# Mutating an antibody Fv against a DUF2158 protein

The target is a DUF2158 domain-containing protein from Bacteroidota.

Target sequence: MQYKAGDKVQLISGGPEMTVKGVLGTDELTKMENFALRNSGGSDGDVYCQWFNGTKLEGGVFKPKMLKKLE

Starting heavy (HC) and light (LC) chains, each numbered sequentially: VH: EVQLVESGGGLVKPGGSLKLSCAASGFNFEYFGMSWVRQSPEKRLEWVATIEPFDGEPYYPDSVKGRFTISRDNAKNTLYLQMSSLRSDDTAIYYCTRYDQIFRGLDYWGQGTILTVSS VL: DIVVTQSPKFMSTSAGDRVSITCKARQDYFNFFNWYQQKPGQSPKLLIYRTDNRYTGVPDRFTGSGSGTDFTLTISSVQSEDVADYFCQQSGGGRFTFGAGTKLELK

Predicted structure:
Amino acid sequence: MQYKAGDKVQLISGGPEMTVKGVLGTDELTKMENFALRNSGGSDGDVYCQWFNGTKLEGGVFKPKMLKKLE
Amino acid sequence: EVQLVESGGGLVKPGGSLKLSCAASGFNFEYFGMSWVRQSPEKRLEWVATIEPFDGEPYYPDSVKGRFTISRDNAKNTLYLQMSSLRSDDTAIYYCTRYDQIFRGLDYWGQGTILTVSS
Amino acid sequence: DIVVTQSPKFMSTSAGDRVSITCKARQDYFNFFNWYQQKPGQSPKLLIYRTDNRYTGVPDRFTGSGSGTDFTLTISSVQSEDVADYFCQQSGGGRFTFGAGTKLELK
Repeated sequence: MQYKAGDKVQLISGGPEMTVKGVLGTDELTKMENFALRNSGGSDGDVYCQWFNGTKLEGGVFKPKMLKKLE
Repeated sequence: EVQLVESGGGLVKPGGSLKLSCAASGFNFEYFGMSWVRQSPEKRLEWVATIEPFDGEPYYPDSVKGRFTISRDNAKNTLYLQMSSLRSDDTAIYYCTRYDQIFRGLDYWGQGTILTVSS
Repeated sequence: DIVVTQSPKFMSTSAGDRVSITCKARQDYFNFFNWYQQKPGQSPKLLIYRTDNRYTGVPDRFTGSGSGTDFTLTISSVQSEDVADYFCQQSGGGRFTFGAGTKLELK
């Protein structure tokens, strides 16, 4: 299991520090979250991450190969 | 600074072929998706190809599928668009663009290269 | 295929006016709607991403809004430098569909 909920990550291309919310297809995400993210183009095994843009919480799914863990 | 510079446009007869190039600099090219977007003489924008980062899964709309091929050379920081079976309605300015996964959008655009398909 | 309908096609307004441009998607895509500005003689520039986020350097007078299939770009007080073509774009899975564009002019 490469990523888990709570991990701090960043895109390898750069960008904000993000927090892993969960991996698609696991119980780290609710049934409704899994459904919505799959319908938005996510695939099981993709990593749902959240980050702040100012005060606004944003989220997205990313392939594991596009992420790196932050220490 | 991020720069995208297209080249290879020109005048081509219907049925002809042409290959466009885009030189990228100022960012880790391999880590970004790249796209081609064209703008017709009527100023309509149309997406024509995307290639994913790294090994590069390509995507095309039906209007160009089978005639256009997007490719990338990550060692040379260069994006390509090979066009064949060209038609008059392919006449446009062709922009090289960078796709950003955070923005879900095309955050950098080149200045474009002009393709004219005419008898 | 996805079709994005943008209106109006043409808008003539006065400096300081509030204007709105609308786009309607034929299929519901999860909040991946962008807006681009193209000033005369220039390439398009990203203006608003993911419905309502201003790209770097975009003035506060530009506001994106919408949900489901209906999306709006609002300019709260039009300035002379806002004379441009505006395009909405539905983004999904590396595929993009642009609206037909709106030309904004000042009287």

All structures and mutational effects described here come from computational prediction, not from measurement.

## Design 1: HC Gly56Asp/LC Gly93Arg

Glycines in CDR-H2 and CDR-L3 receive charged side chains. Their original contacts are unknown, because the starting Fv cannot be placed reliably on the target.

The pair is predicted to boost binding and is kept. LC Arg93 forms a salt bridge with target Asp46, despite the like charge of target Lys63 nearby, while HC Asp56 makes no consistent contact. The bridge may anchor the complex, although neither mutation is tested alone.

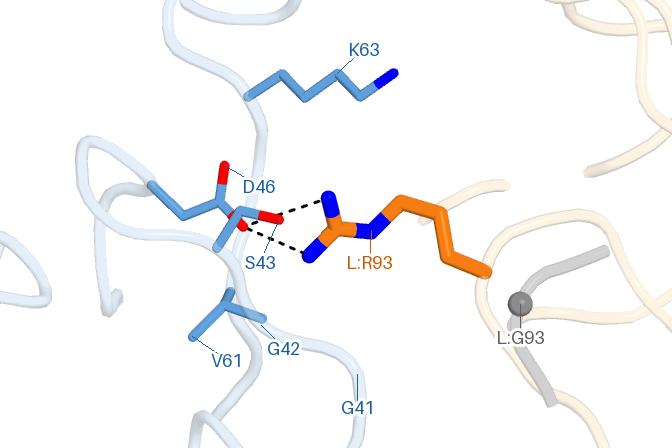
LC Gly93Arg near target Asp46 and Lys63, with the old side chain gray, the new one orange and target residues blue. Here and below, any dashes link polar atoms that lie close in one sampled model; the discussion ignores those that don't recur across predictions.

## Design 2: HC Pro53Ala

HC Pro53, in CDR-H2, rests against target Met66.

Alanine is predicted to be neutral, so proline stays. The smaller residue only grazes Met66, and HC Gln101 loses target Leu11. Neither contact appears essential.

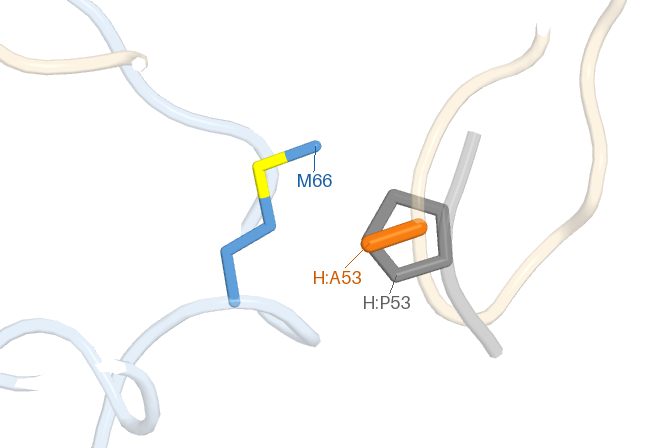
HC Pro53Ala beside target Met66.

## Design 3: LC Tyr29Ile/Asn53Tyr

LC Tyr29, in CDR-L1, lies against the helical target residues Ala36 and Leu37 and makes a backbone hydrogen bond to target Ser40. LC Asn53, in CDR-L2, hydrogen bonds to target Asn53, Lys56 and Glu58.

Computed binding drops sharply, and the pair is discarded. No reliable placement remains. Removing the ring from the helix or crowding the polar network could each be responsible.

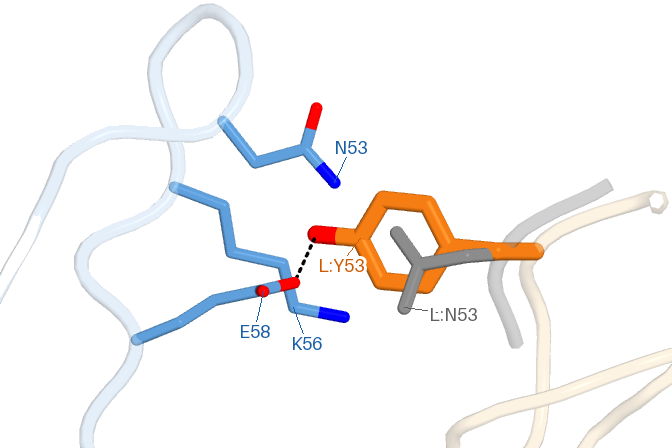
LC Asn53Tyr with target Asn53, Lys56 and Glu58.

## Design 4: HC Tyr31Ile/LC Arg50Ile

HC Tyr31, in CDR-H1, covers target Ile12 and Ser13. LC Arg50, in CDR-L2, lies along target Trp51 and Glu58, forming a salt bridge with the latter and a hydrogen bond to the target Gly59 backbone.

Together the mutations are predicted to be strongly deleterious, and both are dropped. The binding mode becomes uncertain. Isoleucine cannot supply arginine's charge or hydrogen bonds, a plausible cause that this pair does not isolate.

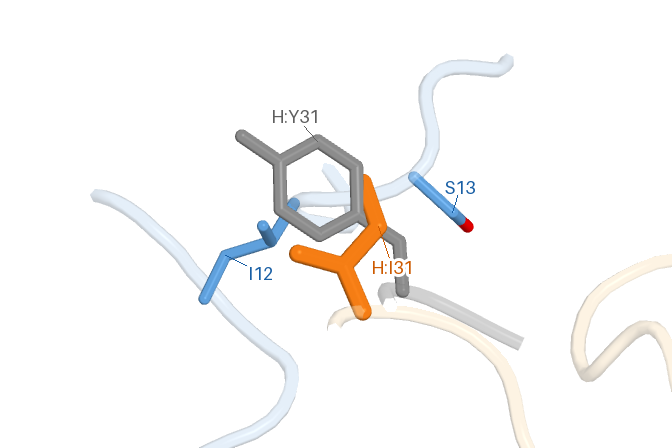
HC Tyr31Ile next to target Ile12 and Ser13.

## Design 5: HC Tyr31Leu

Leucine alone now replaces the tyrosine over target Ile12 and Ser13.

Computed binding hardly moves, leaving Design 1 the best design so far. HC Leu31 retains both contacts, though LC Asp28 loses its hydrogen bond to target Ser40. The aromatic ring seems dispensable here.

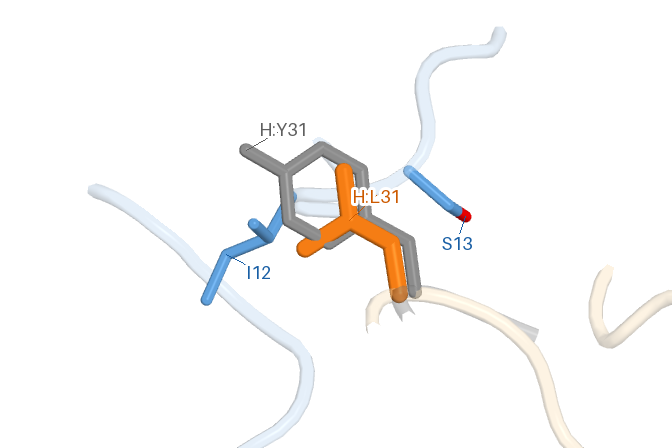
HC Tyr31Leu with target Ile12 and Ser13.

## Design 6: HC Gln101His/LC Phe30Leu

HC Gln101, in CDR-H3, touches target Leu11, Phe62 and Met66. LC Phe30, in CDR-L1, spans target Leu37, Tyr48 and the Gly59–Val61 strand.

Computed binding rises substantially, making this the best design so far. HC His101 keeps Phe62 and Met66, while LC Leu30 meets Leu37 and target Ser40. Salt bridges from HC Glu52 to target Lys63 and HC Asp55 to target Lys65 disappear, as does HC Arg104's hydrogen bond to the Val61 backbone. These contacts do not explain the gain, and neither mutation can claim it alone.

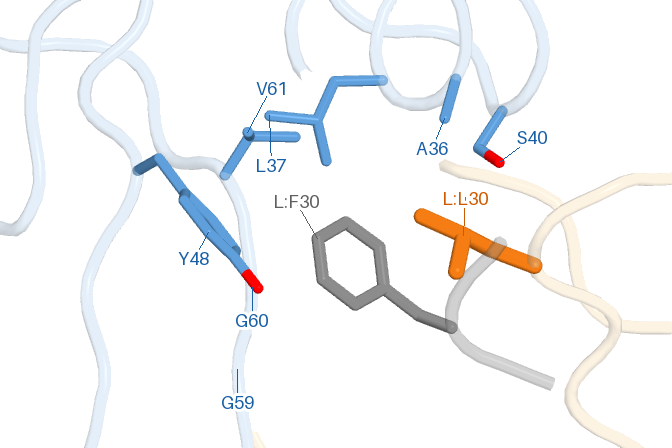
LC Phe30Leu among target Leu37, Ser40, Tyr48 and Gly59–Val61.

## Design 7: HC Tyr31Glu

An acidic side chain takes the place of the tyrosine contacting target Ile12 and Ser13.

The mutation is predicted to be neutral and is not retained. HC Glu31 reaches the same residues, and HC Glu52 regains its salt bridge with target Lys63. The site may be exposed enough to accommodate a charge.

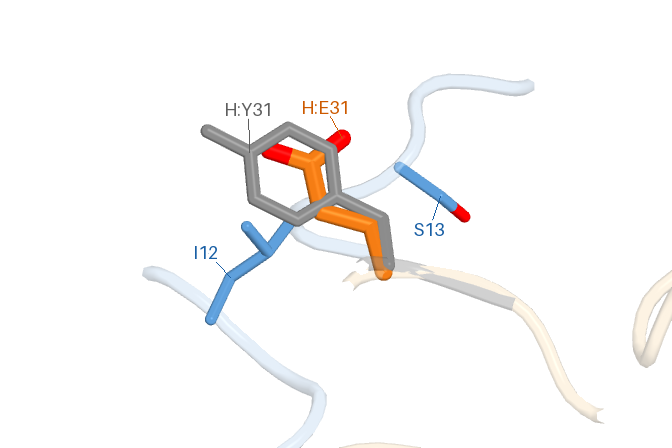
HC Tyr31Glu beside target Ile12 and Ser13.

## Design 8: HC Tyr31Glu/LC Gly92Tyr

The same replacement over target Ile12 and Ser13 is combined with a mutation of LC Gly92, a CDR-L3 residue with no lasting target contact.

Computed binding is essentially unchanged, so Design 6 stands. HC Glu31 behaves as before, the HC Glu52 bridge returns, and LC Tyr92 settles against target Ser40 and Gly41. Added contacts evidently need not yield a net gain.

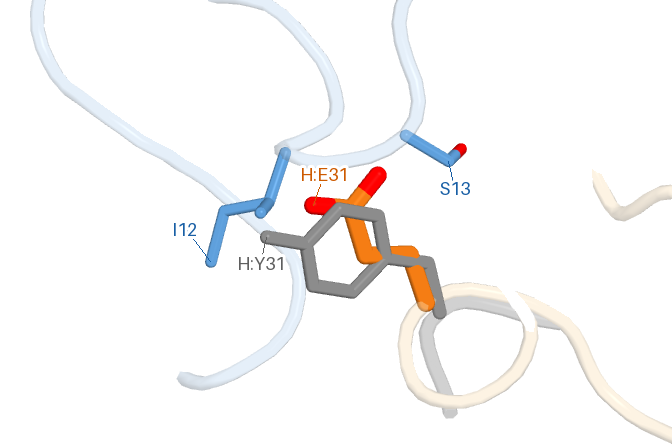
HC Tyr31Glu and target Ile12 and Ser13.

## Design 9: LC Gly92Tyr

The noncontacting CDR-L3 glycine now becomes tyrosine on its own.

This is predicted to be beneficial and becomes the best design so far. LC Tyr92 covers target Ser40 and Gly41 and hydrogen bonds to the target Arg38 backbone. LC Arg26 gains a hydrogen bond to the target Asn39 backbone, LC Asp28 gains one to Ser40, and LC Leu30 reaches target Gly60. The ring probably steadies the light chain at the end of the helix, a benefit that HC Glu31 may have masked in Design 8.

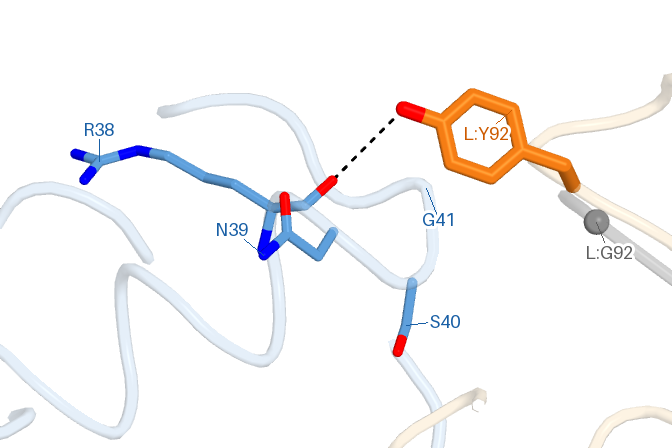
LC Gly92Tyr with target Arg38, Asn39, Ser40 and Gly41.

## Design 10: LC Tyr29Ala

This mutation removes the ring lying against target Ala36 and Leu37, at the position that also makes a backbone hydrogen bond to target Ser40.

It is predicted to diminish binding greatly and is rejected. LC Ala29 makes no stable contact, and the gains just made by LC Arg26, Asp28 and Leu30 vanish. Tyrosine likely holds much of CDR-L1 against the helix, consistent with Design 3.

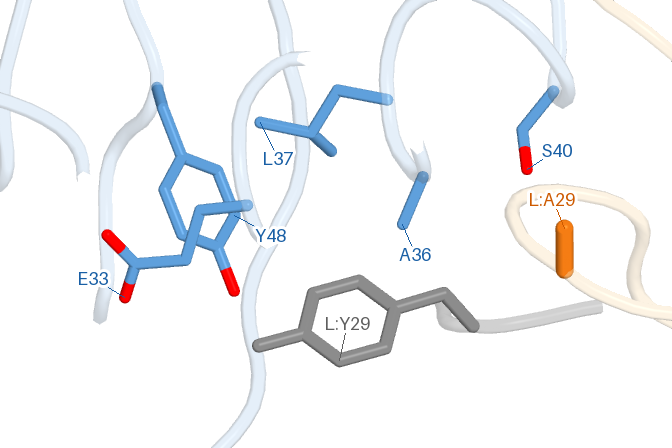
LC Tyr29Ala near target Ala36, Leu37 and Ser40.

## Design 11: LC Tyr49Gln

LC Tyr49, a framework residue, only brushes target Asn53.

With glutamine, computed binding falls steeply, so tyrosine stays. LC Gln49 has no persistent target contact, LC Arg26 loses target Asn39, and LC Tyr29 loses target Leu37 and Ser40. So slight a direct contact hardly explains the effect; the ring may instead support the neighboring loops.

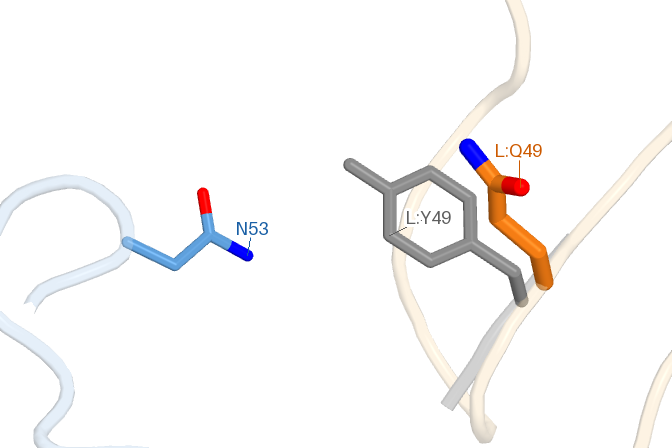
LC Tyr49Gln beside target Asn53.

## Design 12: LC Arg50Asp

The charge is reversed at the arginine that contacts target Trp51, pairs with target Glu58 and hydrogen bonds to the target Gly59 backbone.

The reversal is predicted to be highly deleterious and is discarded. LC Asp50 loses those interactions and sits near the like charge of Glu58, while LC Arg26 and Leu30 also lose contacts. Together with Design 4, this suggests a need for a long, positive side chain.

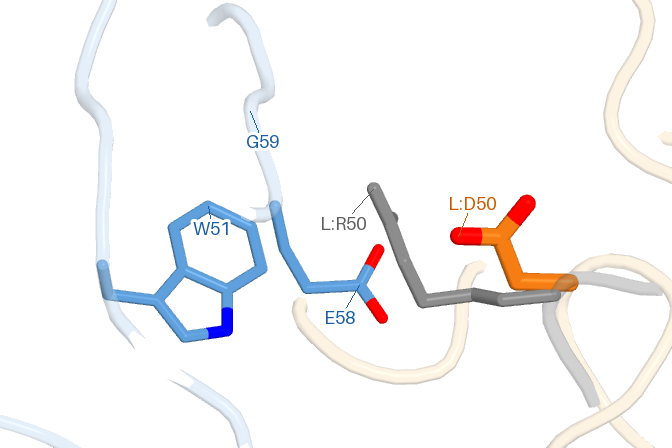
LC Arg50Asp with target Trp51, Glu58 and Gly59.

## Design 13: HC Tyr31Glu/LC Asp52Ser

HC Tyr31 contacts target Ile12 and Ser13, and LC Asp52, in CDR-L2, forms a salt bridge with target Lys56.

Computed binding goes down, and neither mutation is kept. HC Glu31 holds its contacts and the HC Glu52 bridge reappears, but LC Ser52 offers Lys56 only a hydrogen bond, and CDR-L1 loses contacts with the target helix. The lost charge pair may matter, though Designs 8 and 9 suggest that HC Glu31 also carries a cost alongside LC Tyr92.

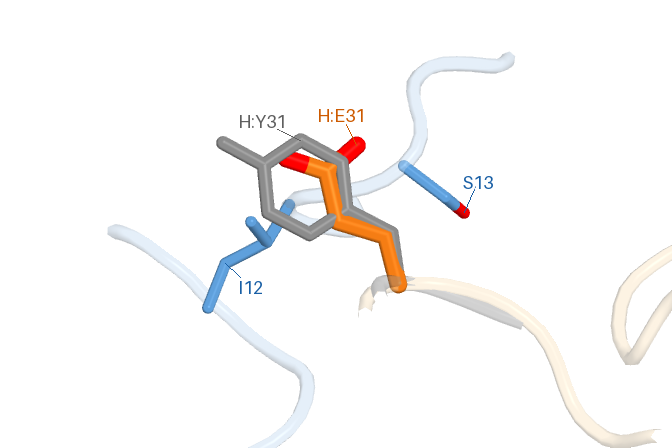
HC Tyr31Glu against target Ile12 and Ser13.

## Design 14: HC Tyr31Asp/LC Arg93Lys

Aspartate replaces the tyrosine over target Ile12 and Ser13. Lysine replaces LC Arg93, which pairs with target Asp46, rests on target Gly41 and hydrogen bonds to its backbone.

The combination is predicted to diminish binding severely and is dropped. HC Asp31 keeps its contacts, but LC Lys93 merely touches Gly41, and HC Pro53, LC Arg26 and LC Asp28 lose interactions. Lysine may lack the reach and hydrogen-bonding geometry of arginine, although the aspartate could share the blame.

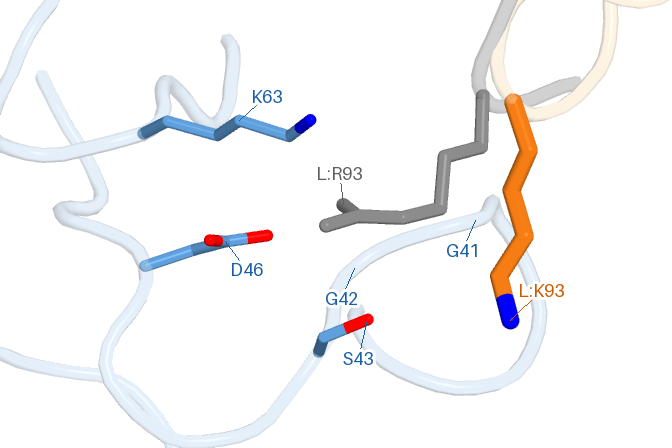
LC Arg93Lys near target Gly41, Asp46 and Lys63.

## Design 15: LC Arg93Leu

The arginine linking target Gly41 and Asp46, close to target Lys63, is now exchanged for a nonpolar residue.

A large fall in computed binding follows, so arginine stays. LC Leu93 still touches Gly41 but makes neither polar interaction, and LC Leu30 loses target Gly60. Those polar interactions apparently outweigh any repulsion from Lys63.

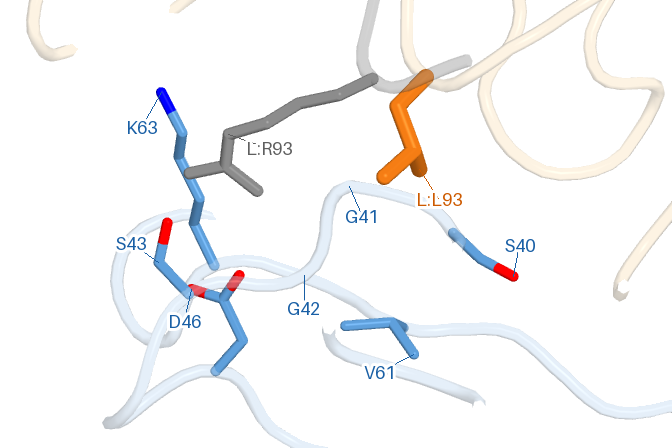
LC Arg93Leu with target Gly41, Asp46 and Lys63.

## Design 16: HC Phe32Asp

HC Phe32, in CDR-H1, leans on target Ser13.

Aspartate is predicted to be deleterious and is not adopted. It scarcely reaches Ser13, and LC Arg50 loses contact with target Trp51. A short, charged side chain probably fills this space less well than the ring.

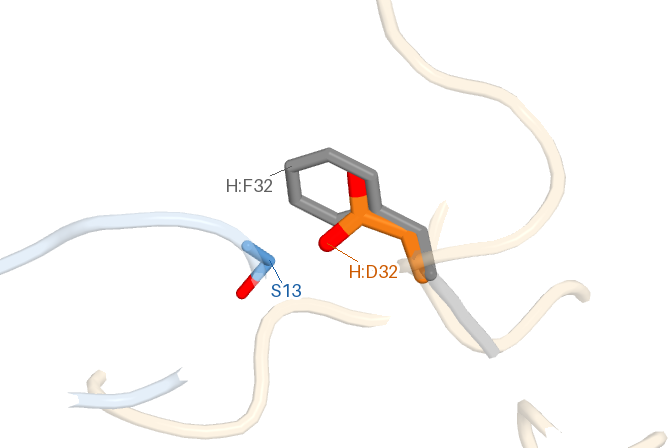
HC Phe32Asp beside target Ser13.

## Design 17: LC Tyr49Trp

The framework tyrosine that brushes target Asn53 becomes a larger aromatic residue.

The predicted effect is neutral, and tyrosine remains. LC Trp49 makes the same glancing contact, although LC Arg50 loses target Trp51. The contrast with glutamine supports a structural role for an aromatic ring.

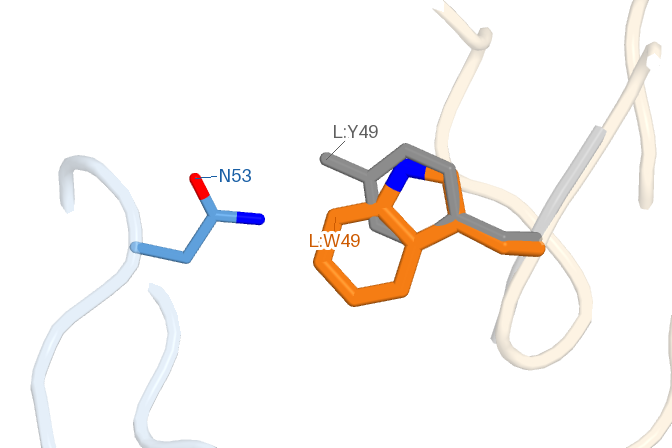
LC Tyr49Trp next to target Asn53.

## Design 18: HC Gly33Ser/LC Tyr29Ala

HC Gly33, in CDR-H1, makes no regular target contact, whereas LC Tyr29 engages target Ala36, Leu37 and Ser40.

Computed binding goes down markedly, and the pair is rejected. HC Ser33 grazes target Met66. HC Glu52 gains salt bridges to target Lys63 and Lys65, and HC Tyr59 hydrogen bonds to Lys63, while HC Asp55 loses its bridge to that lysine. LC Ala29 disengages, and LC Arg26 and Asp28 lose their hydrogen bonds. As in Design 10, the missing tyrosine is the likely cause.

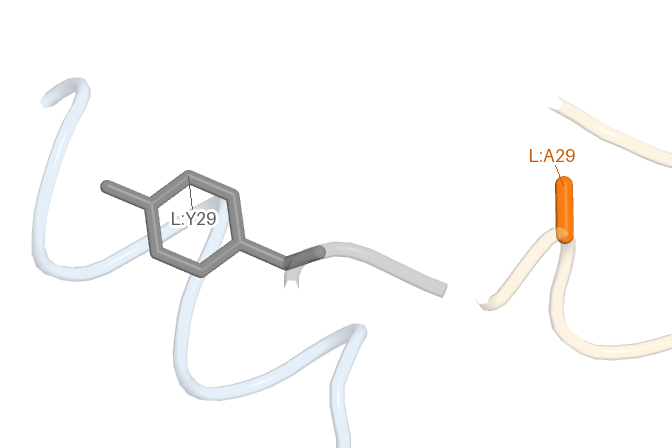
LC Tyr29Ala, with the previous binder superimposed on the new pose and no target residue near enough to draw.

## The resulting Fv

Design 9 is the best overall, carrying HC Gly56Asp/Gln101His and LC Phe30Leu/Gly92Tyr/Gly93Arg. Its predicted binding is far better than that of the starting Fv, though the modelled interface is only moderately certain.

Final sequences: VH: EVQLVESGGGLVKPGGSLKLSCAASGFNFEYFGMSWVRQSPEKRLEWVATIEPFDDEPYYPDSVKGRFTISRDNAKNTLYLQMSSLRSDDTAIYYCTRYDHIFRGLDYWGQGTILTVSS VL: DIVVTQSPKFMSTSAGDRVSITCKARQDYLNFFNWYQQKPGQSPKLLIYRTDNRYTGVPDRFTGSGSGTDFTLTISSVQSEDVADYFCQQSYRGRFTFGAGTKLELK

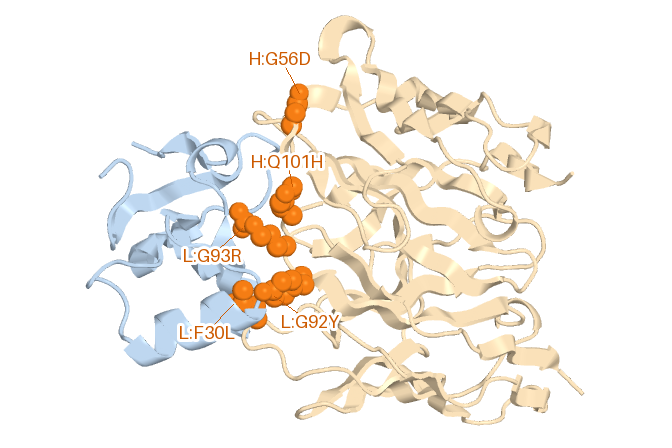
The final complex, with the target pale blue, the binder pale orange and side chains that differ from the start shown as orange spheres.

## What the predictions favor

The clearest preferences lie in the light chain. The predictions favor tyrosines at LC 29 and 92, against the target's Ala36–Gly41 stretch, and arginines at LC 50 and 93, facing target Glu58 and Asp46 and bonding to nearby backbone. LC 49 suits an aromatic ring. Less directly, they support LC Asp52 and Asn53 around target Lys56, and LC Leu30 together with HC His101.

In the heavy chain, Phe54, His101 and Ile102 cover a largely nonpolar target surface that includes Leu11, Ile12, Trp51, Phe62 and Met66, while Asp55 and Glu57 pair with target Lys63. HC 31 and 53 tolerate some substitution without a predicted gain, and HC 32 prefers phenylalanine to aspartate.

The predictions argue against shrinking LC Tyr29, removing the ring at LC 49, replacing either key arginine, or placing a negative charge opposite target Glu58.